Target, a contact-dependent growth inhibition system immunity protein from Actinomycetes: MTAAPDPRRSVEQLTRSHWPDPPPGATRLVTVAHALRRRPVGELTVEQLRLLIGQRIDLPHLLPLALRVLRADPLAEGDLYPGDLLAAVLRCTAEDWSGCPGAEAEVRELARTSGIRP

Starting binder, a nanobody: QVQLQESGGGLVQAGGSLRLSCAASGRFPFTVIDGWFRQAPGKEREFVAAITGNGGITNYADSVKGRFTISRDNAKNTVYLQMNSLKPEDTAVYYCAALIGDEDGRYDIYWGQGTQVTVSS

Structure prediction before any mutation:
Amino acid sequence: MTAAPDPRRSVEQLTRSHWPDPPPGATRLVTVAHALRRRPVGELTVEQLRLLIGQRIDLPHLLPLALRVLRADPLAEGDLYPGDLLAAVLRCTAEDWSGCPGAEAEVRELARTSGIRP
Amino acid sequence: QVQLQESGGGLVQAGGSLRLSCAASGRFPFTVIDGWFRQAPGKEREFVAAITGNGGITNYADSVKGRFTISRDNAKNTVYLQMNSLKPEDTAVYYCAALIGDEDGRYDIYWGQGTQVTVSS
Repeated sequence: MTAAPDPRRSVEQLTRSHWPDPPPGATRLVTVAHALRRRPVGELTVEQLRLLIGQRIDLPHLLPLALRVLRADPLAEGDLYPGDLLAAVLRCTAEDWSGCPGAEAEVRELARTSGIRP
Repeated sequence: QVQLQESGGGLVQAGGSLRLSCAASGRFPFTVIDGWFRQAPGKEREFVAAITGNGGITNYADSVKGRFTISRDNAKNTVYLQMNSLKPEDTAVYYCAALIGDEDGRYDIYWGQGTQVTVSS
């Protein structure tokens, strides 16, 4: 069972892991990921959650937040297309789930209630 | 392995209608989301419509709202795009896409090969 983190804390605070500043000329993805790690997690947008989860950054704290969004709207849209957050979450692998007890069961429940088997 | 195949494209006069179909085949596909996208000549692919696999929630691009309807026939594992009041700017190759899980619980996005829709003035 994964509980939602204190929304006022950042990924950097929750993980106690400080990344060095990105070098000059870093890509936008790298620069954005570094900045987002310092934002309070309760302030992250759907697109910001999608980006971080797609990069496998801090899944134990971010998956509960994404699941709350997706339970309300499985077609929640970041910057790519409706459902892009759900796609990012569902494409996590067995290795990704190993640090997130209870999250896999919740993700599978969400897919089951949204999907269909022929 | 999952395969998606579109059909139903063609040439139609402005104001007319077409219905596109996308049949999914493969071993025990579990469909979470179906979607339609299109790509006009010289343009980037754009989102058109999406529906959850259970059919409960839909979403449409603003440019097609009120004219296009996405639906699903679960018995045939087929998704449809009913296109009414077609305009020349709807001319494009239409692709179906789906977020599908396999028996091992792995999910990925699958794409069809596309079907041409041409709307003449």

The site on the target combines a hydrophobic helical patch (Leu86, Ala87, Leu90, Ala111) with two loop regions, Asp73 to Gly83 and Gly115 to Pro118. The nanobody's CDR1 follows the second of these, the target's tail, while CDR2 reaches target Leu75 and Ser114. CDR3 covers the helical patch, and framework residues meet target Tyr81. Numbering is sequential along each chain, not by an antibody scheme.

All structures and binding outcomes here come from computational prediction, not measurement.

## Candidate 1

What happens on changing the binder's CDR3 leucine 99 to isoleucine?

Prediction: The effect is strongly negative. Leu99 rests against target Leu86, Ala87 and Leu90, whereas the mutant has no reliable placement on the target. The two side chains are the same size, so branching nearer the backbone probably spoils the fit.

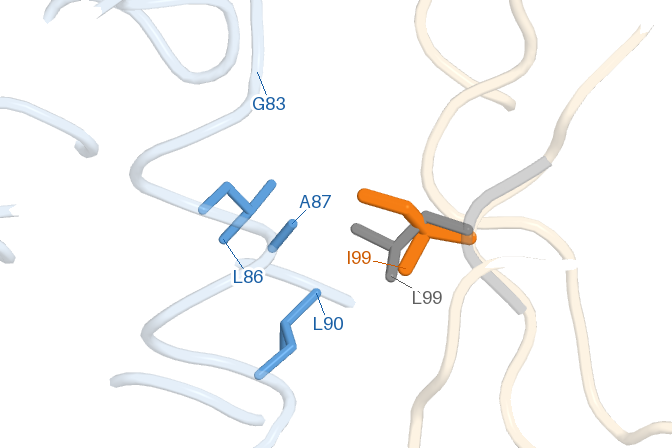
Leucine 99 to isoleucine near target Leu86, Ala87 and Leu90, with the old side chain gray, the new one orange and target residues blue. The close-ups each come from a single predicted structure, whose polar contacts are dashed; some don't hold up in repeat predictions, and the text doesn't count them.

## Candidate 2

How does the binder fare with phenylalanine 28 to tyrosine, glycine 53 to isoleucine and tyrosine 107 to proline, one in each CDR?

Prediction: It ranks far worse than the start, and its position becomes uncertain. Originally, Phe28 and Gly53 hydrogen-bond through their backbones to target Arg117 and Ser114 respectively, and Tyr107 covers target Leu90 and Ala111. Crowding at 53 or losing the aromatic ring at 107 could be responsible.

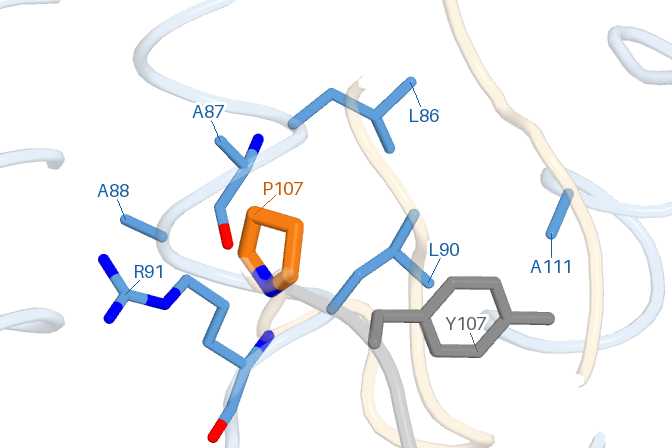
Tyrosine 107 to proline, overlaid on the earlier pose, near target Leu90 and Ala111.

## Candidate 3

What about phenylalanine 30 to valine and valine 32 to serine in CDR1, with aspartate 108 to serine in CDR3?

Prediction: These mutations are expected to hurt badly. Binder Phe30 lies against target Ala111, Arg112 and the tail, Val32 meets target Leu90, and Asp108 forms a salt bridge with target Arg91. No dependable complex emerges, perhaps because hydrophobic surface and a charge disappear together.

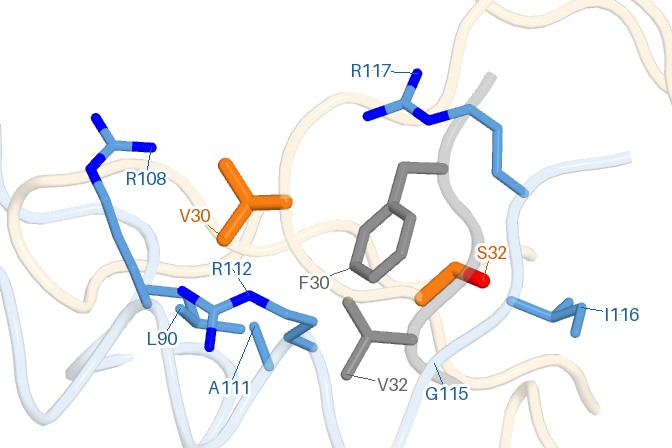
Phenylalanine 30 to valine and valine 32 to serine, overlaid on the earlier pose, near target Leu90, Ala111 and Arg112.

## Candidate 4

What follows from proline 29 to serine and threonine 31 to isoleucine in CDR1, plus isoleucine 57 to methionine in CDR2?

Prediction: The candidate ranks better and becomes the best design so far. The longer Met57 retains target Pro74 and Leu75 and also reaches Asp73. Ile31 preserves a backbone hydrogen bond to target Ile116, while Ser29 only grazes the tail. Binder Phe28 trades its bond to target Arg117 for contact with Pro118, where Pro29 rested. Methionine's reach may help, but its contribution is not isolated.

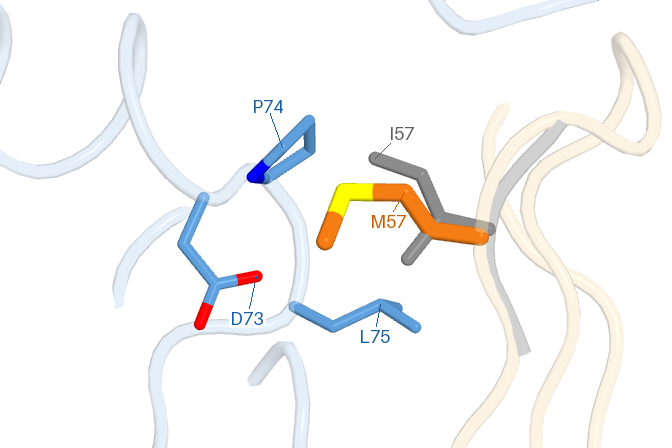
Isoleucine 57 to methionine beside target Asp73, Pro74 and Leu75.

## Candidate 5

How does this design respond to methionine 57 to histidine and leucine 99 to tryptophan?

Prediction: The pair is predicted to diminish binding. His57 keeps target Pro74 and Leu75 but loses Asp73. Trp99 touches target Tyr81 and Ala87, giving up Leu86 and Leu90, which suggests that its broad ring cannot settle where leucine does.

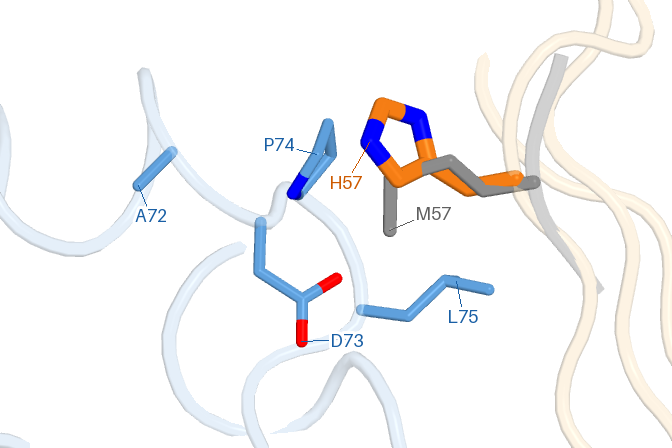
Methionine 57 to histidine beside target Asp73, Pro74 and Leu75.

## Candidate 6

What if phenylalanine 30 to valine accompanies asparagine 54 to valine in CDR2?

Prediction: The result is inferior by the score. Val30 touches target Gly115 in place of Arg112 and Arg117. Val54 keeps the backbone bond to target Ser114, but its nonpolar side chain cannot replace asparagine's hydrogen bond to the target's Thr113 backbone. Binder Met57 also loses target Asp73 and Leu75.

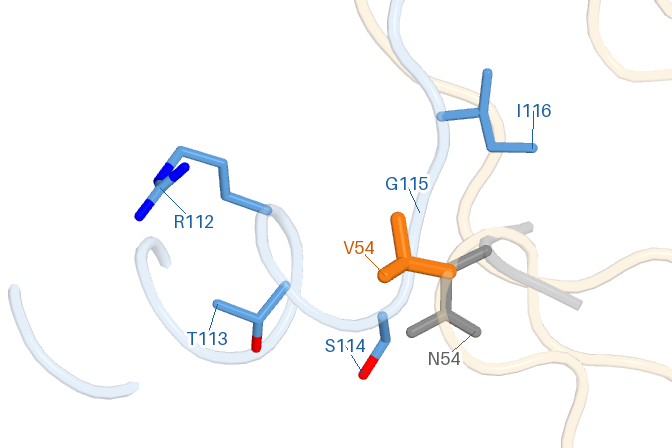
Asparagine 54 to valine beside target Thr113, Ser114 and Gly115.

## Candidate 7

What do threonine 52 to leucine and methionine 57 to arginine do in CDR2?

Prediction: Their effect is positive, and both are carried forward. Where Thr52 touched only target Leu75, Leu52 also reaches Pro74 and Ser114. Arg57 forms a salt bridge with target Asp73 and a hydrogen bond to the backbone of Ala72. Together they appear to match a region that offers nonpolar surface beside a negative charge.

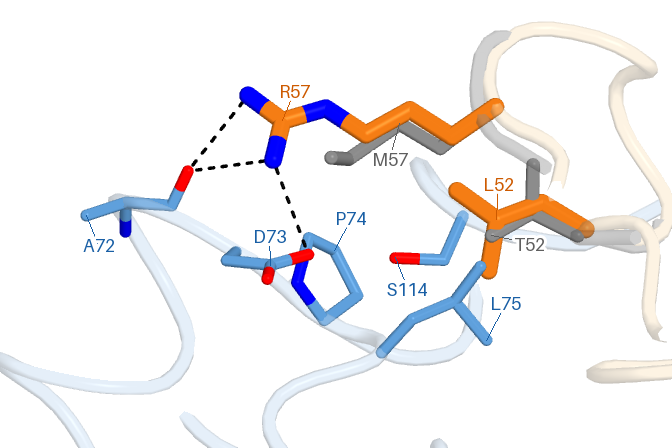
Methionine 57 to arginine and threonine 52 to leucine with target Ala72 through Leu75 and Ser114.

## Candidate 8

What comes of leucine 52 to glutamate, with tyrosine 107 to asparagine and isoleucine 109 to tyrosine in CDR3?

Prediction: This ranks far below the best design so far and cannot be placed with confidence. Beforehand, Leu52 meets target Pro74 and Leu75, Tyr107 covers target Leu90 and Ala111, and Ile109 touches target Tyr81. The polar replacements at 52 and 107 probably suit those oily surfaces poorly.

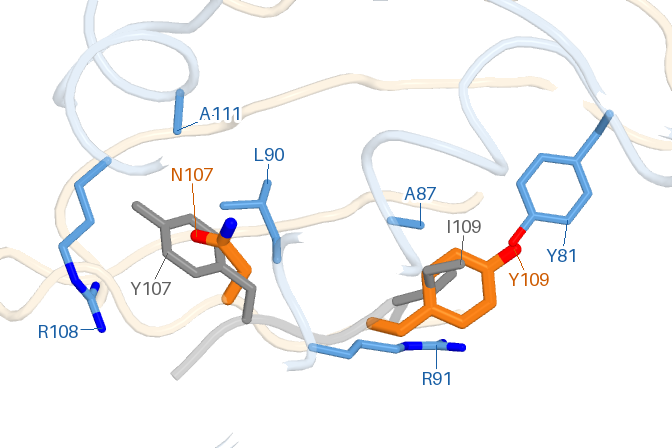
Tyrosine 107 to asparagine and isoleucine 109 to tyrosine, overlaid on the earlier pose, near target Tyr81, Leu90 and Ala111.

## Candidate 9

How about valine 32 to glutamine, with alanine 50 to histidine and threonine 58 to methionine in CDR2?

Prediction: Binding is expected to diminish sharply. Val32 sits against target Leu90 and Ala111, while Ala50 and Thr58 merely brush target Leu75. All three replacements are larger and may lack room, though the modelled complex is too uncertain to show this.

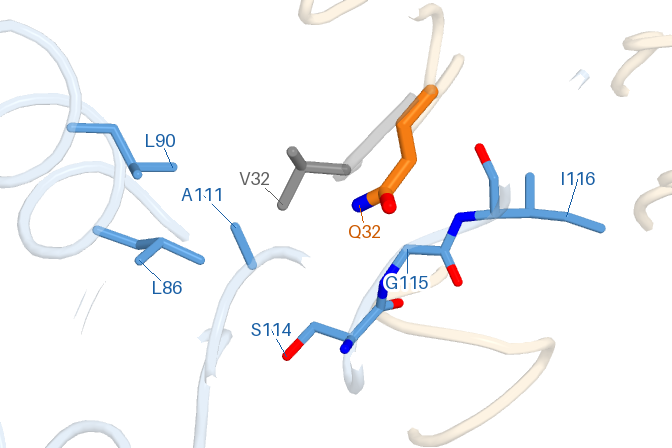
Valine 32 to glutamine, overlaid on the earlier pose, near target Leu86, Leu90 and Ala111.

## Candidate 10

Where do glycine 53 to lysine, threonine 58 to isoleucine and leucine 99 to tyrosine leave the binder?

Prediction: It is far inferior by the score, with no trustworthy binding arrangement. Gly53 had bonded to the backbone of target Ser114, and Leu99 had rested on target Ala87 and Leu90. Extra bulk at either close contact seems a likelier cause than the change at peripheral position 58.

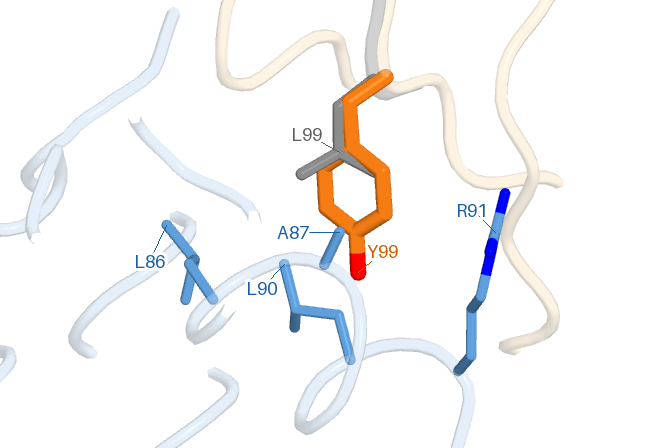
Leucine 99 to tyrosine, overlaid on the earlier pose, near target Leu86, Ala87 and Leu90.

## Candidate 11

What does isoleucine 31 to methionine do alone?

Prediction: The ranking is essentially unchanged, and Ile31 stays. Either residue bonds to target Ile116 backbone to backbone, which may explain why the side chain matters little. Binder Leu52 loses contact with target Ser114 at no evident cost.

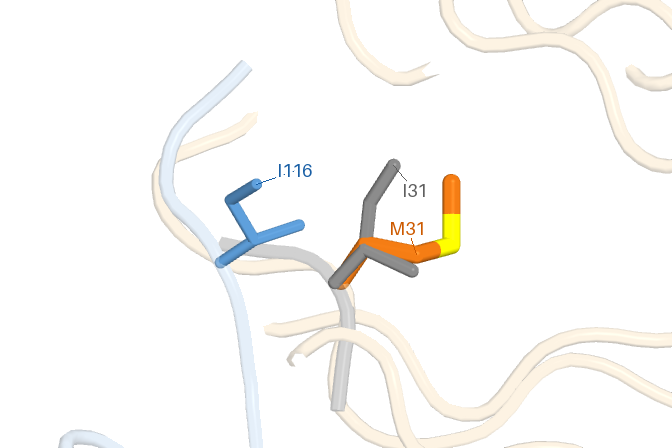
Isoleucine 31 to methionine beside target Ile116.

## Candidate 12

What results from isoleucine 33 to leucine in CDR1, with glycine 105 to leucine and aspartate 108 to glutamate in CDR3?

Prediction: The net effect is neutral, and none is kept. Residue 33 shifts from target Leu75 to Gly83. Leu105 exchanges a backbone hydrogen bond to target Arg108 for packing against target Glu104, Val107 and Arg108. Binder Glu108 preserves the salt bridge with target Arg91, while binder Arg57 loses its bond to target Ala72. Gains and losses may cancel.

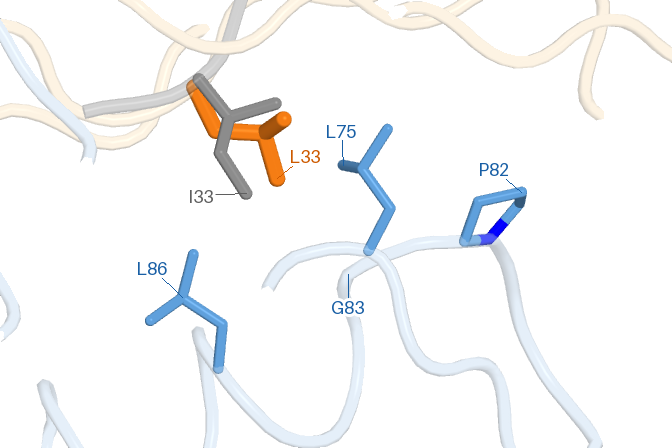
Isoleucine 33 to leucine among target Leu75, Pro82, Gly83 and Leu86.

## Candidate 13

How do phenylalanine 28 to glutamate, valine 32 to serine and isoleucine 109 to valine play out?

Prediction: They are expected to hurt greatly. Phe28 had leaned on target Pro118, Val32 on target Leu90 and Ala111, and Ile109 on target Tyr81. Their smaller or more polar replacements only skim the surface, pointing to lost hydrophobic packing.

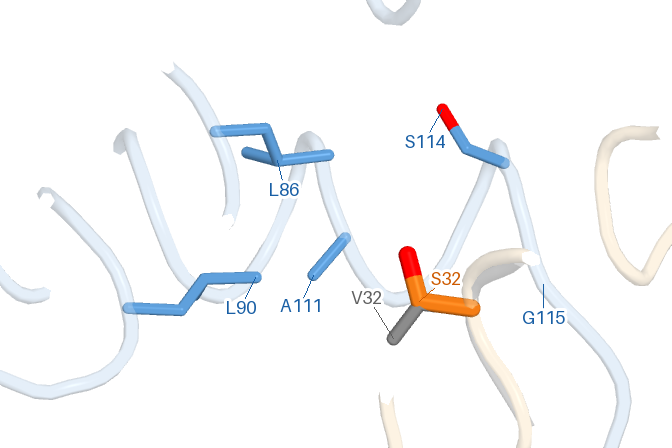
Valine 32 to serine near target Leu86, Leu90 and Ala111.

## Candidate 14

What happens with leucine 52 to asparagine and tyrosine 107 to leucine?

Prediction: The candidate ranks much worse, and its placement is unresolved. Asparagine puts a polar amide where Leu52 met target Pro74 and Leu75. Leu107 remains hydrophobic but may not cover target Leu90 and Ala111 as a flat ring does. Either mutation could dominate.

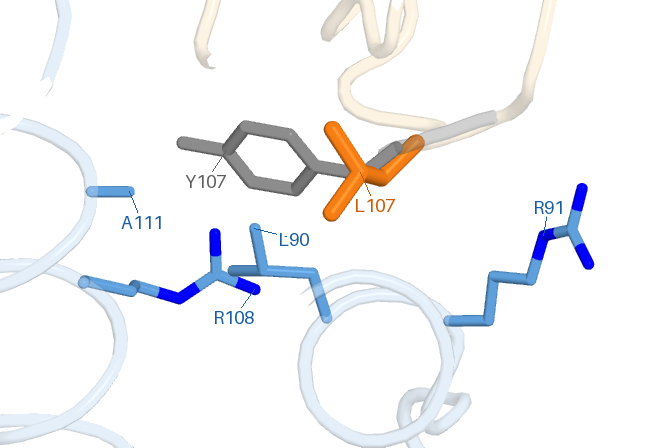
Tyrosine 107 to leucine, overlaid on the earlier pose, near target Leu90 and Ala111.

## Candidate 15

What is the effect of phenylalanine 30 to leucine alone?

Prediction: This mutation is predicted to boost binding and joins the best design so far. Leu30 keeps target Ala111, Arg112, Gly115 and Ile116 but drops Arg117. Leucine may fit more comfortably, though the contacts alone do not explain the gain.

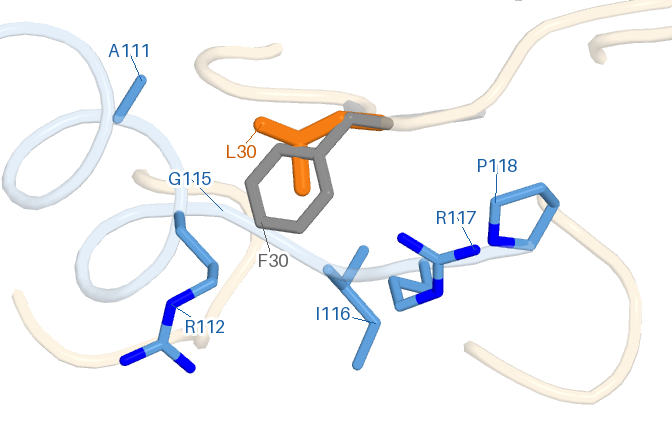
Phenylalanine 30 to leucine beside target Ala111, Arg112 and Gly115 through Pro118.

## Candidate 16

What if valine 32 to leucine, glycine 53 to threonine and asparagine 54 to tyrosine come together?

Prediction: The effect is large and negative, leaving no convincing complex. Val32 had fitted against target Leu90 and Ala111, Gly53 and Asn54 had bonded to target Ser114, and Asn54 also to target Thr113. Each replacement adds bulk, plausibly preventing the close approach those hydrogen bonds need.

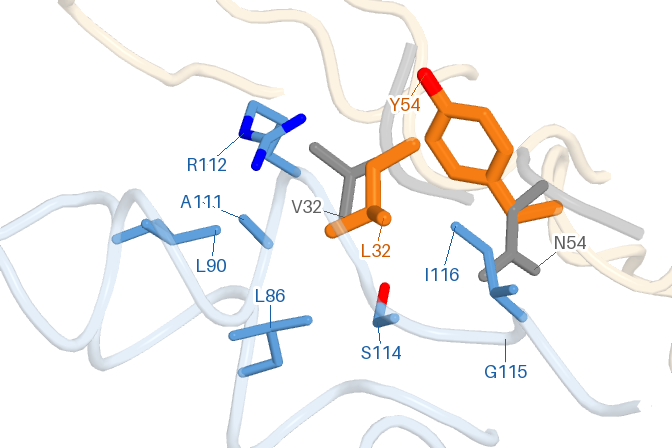
Valine 32 to leucine and asparagine 54 to tyrosine near target Leu90, Ala111 and Ser114.

## Candidate 17

How does alanine 50 to phenylalanine fare?

Prediction: It ranks worse, so alanine remains. Ala50 hardly reaches target Leu75, whereas Phe50 presses against target Tyr81 and Pro82. However, binder Arg57 loses its packing against target Asp73, so the ring may disturb a more useful neighboring contact.

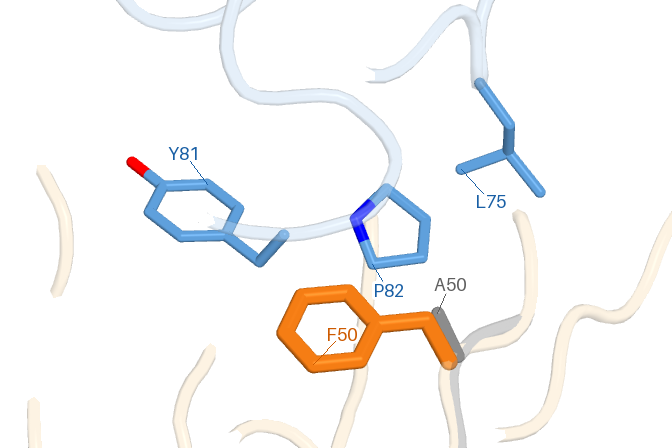
Alanine 50 to phenylalanine beside target Leu75, Tyr81 and Pro82.

## The resulting design

The overall best is candidate 15: QVQLQESGGGLVQAGGSLRLSCAASGRFSLIVIDGWFRQAPGKEREFVAAILGNGGRTNYADSVKGRFTISRDNAKNTVYLQMNSLKPEDTAVYYCAALIGDEDGRYDIYWGQGTQVTVSS

It carries proline 29 to serine, phenylalanine 30 to leucine, threonine 31 to isoleucine, threonine 52 to leucine and isoleucine 57 to arginine. It ranks far better than the start, and its interface is predicted with confidence.

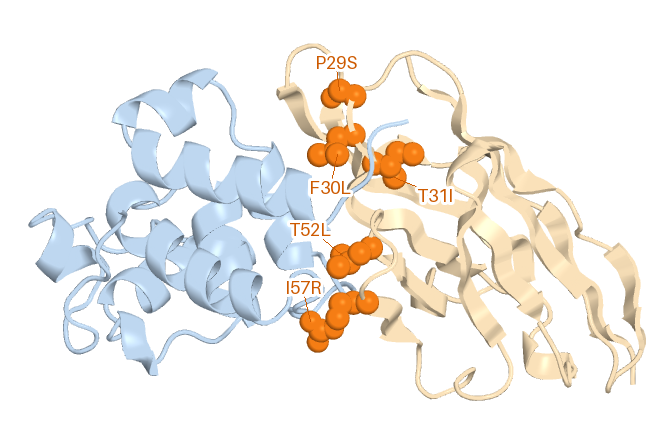
The final complex, with the target pale blue, the binder pale orange and side chains that differ from the start as orange spheres.

## What this target wants

The predictions favor closely fitted hydrophobic side chains on and around the helical patch: binder Leu30, Val32, Leu99 and Tyr107. Single mutations support leucine over phenylalanine at 30 and over isoleucine at 99, while most other preferences are inferred from combinations.

Around target Asp73 to Leu75, they favor nonpolar Leu52 paired with positive Arg57 on the binder. The best-ranked designs also retain Gly53 and Asn54 for hydrogen bonds to the target backbone, an acidic residue at 108 facing target Arg91, and the unvaried framework rings Phe37 and Phe47 against target Tyr81. Binder position 31 bonds through its backbone and accepts isoleucine or methionine.

The predictions disfavor polar replacements at binder positions 32, 52 and 107, and added bulk at 50, 53 and 99, even where a larger side chain makes new contacts.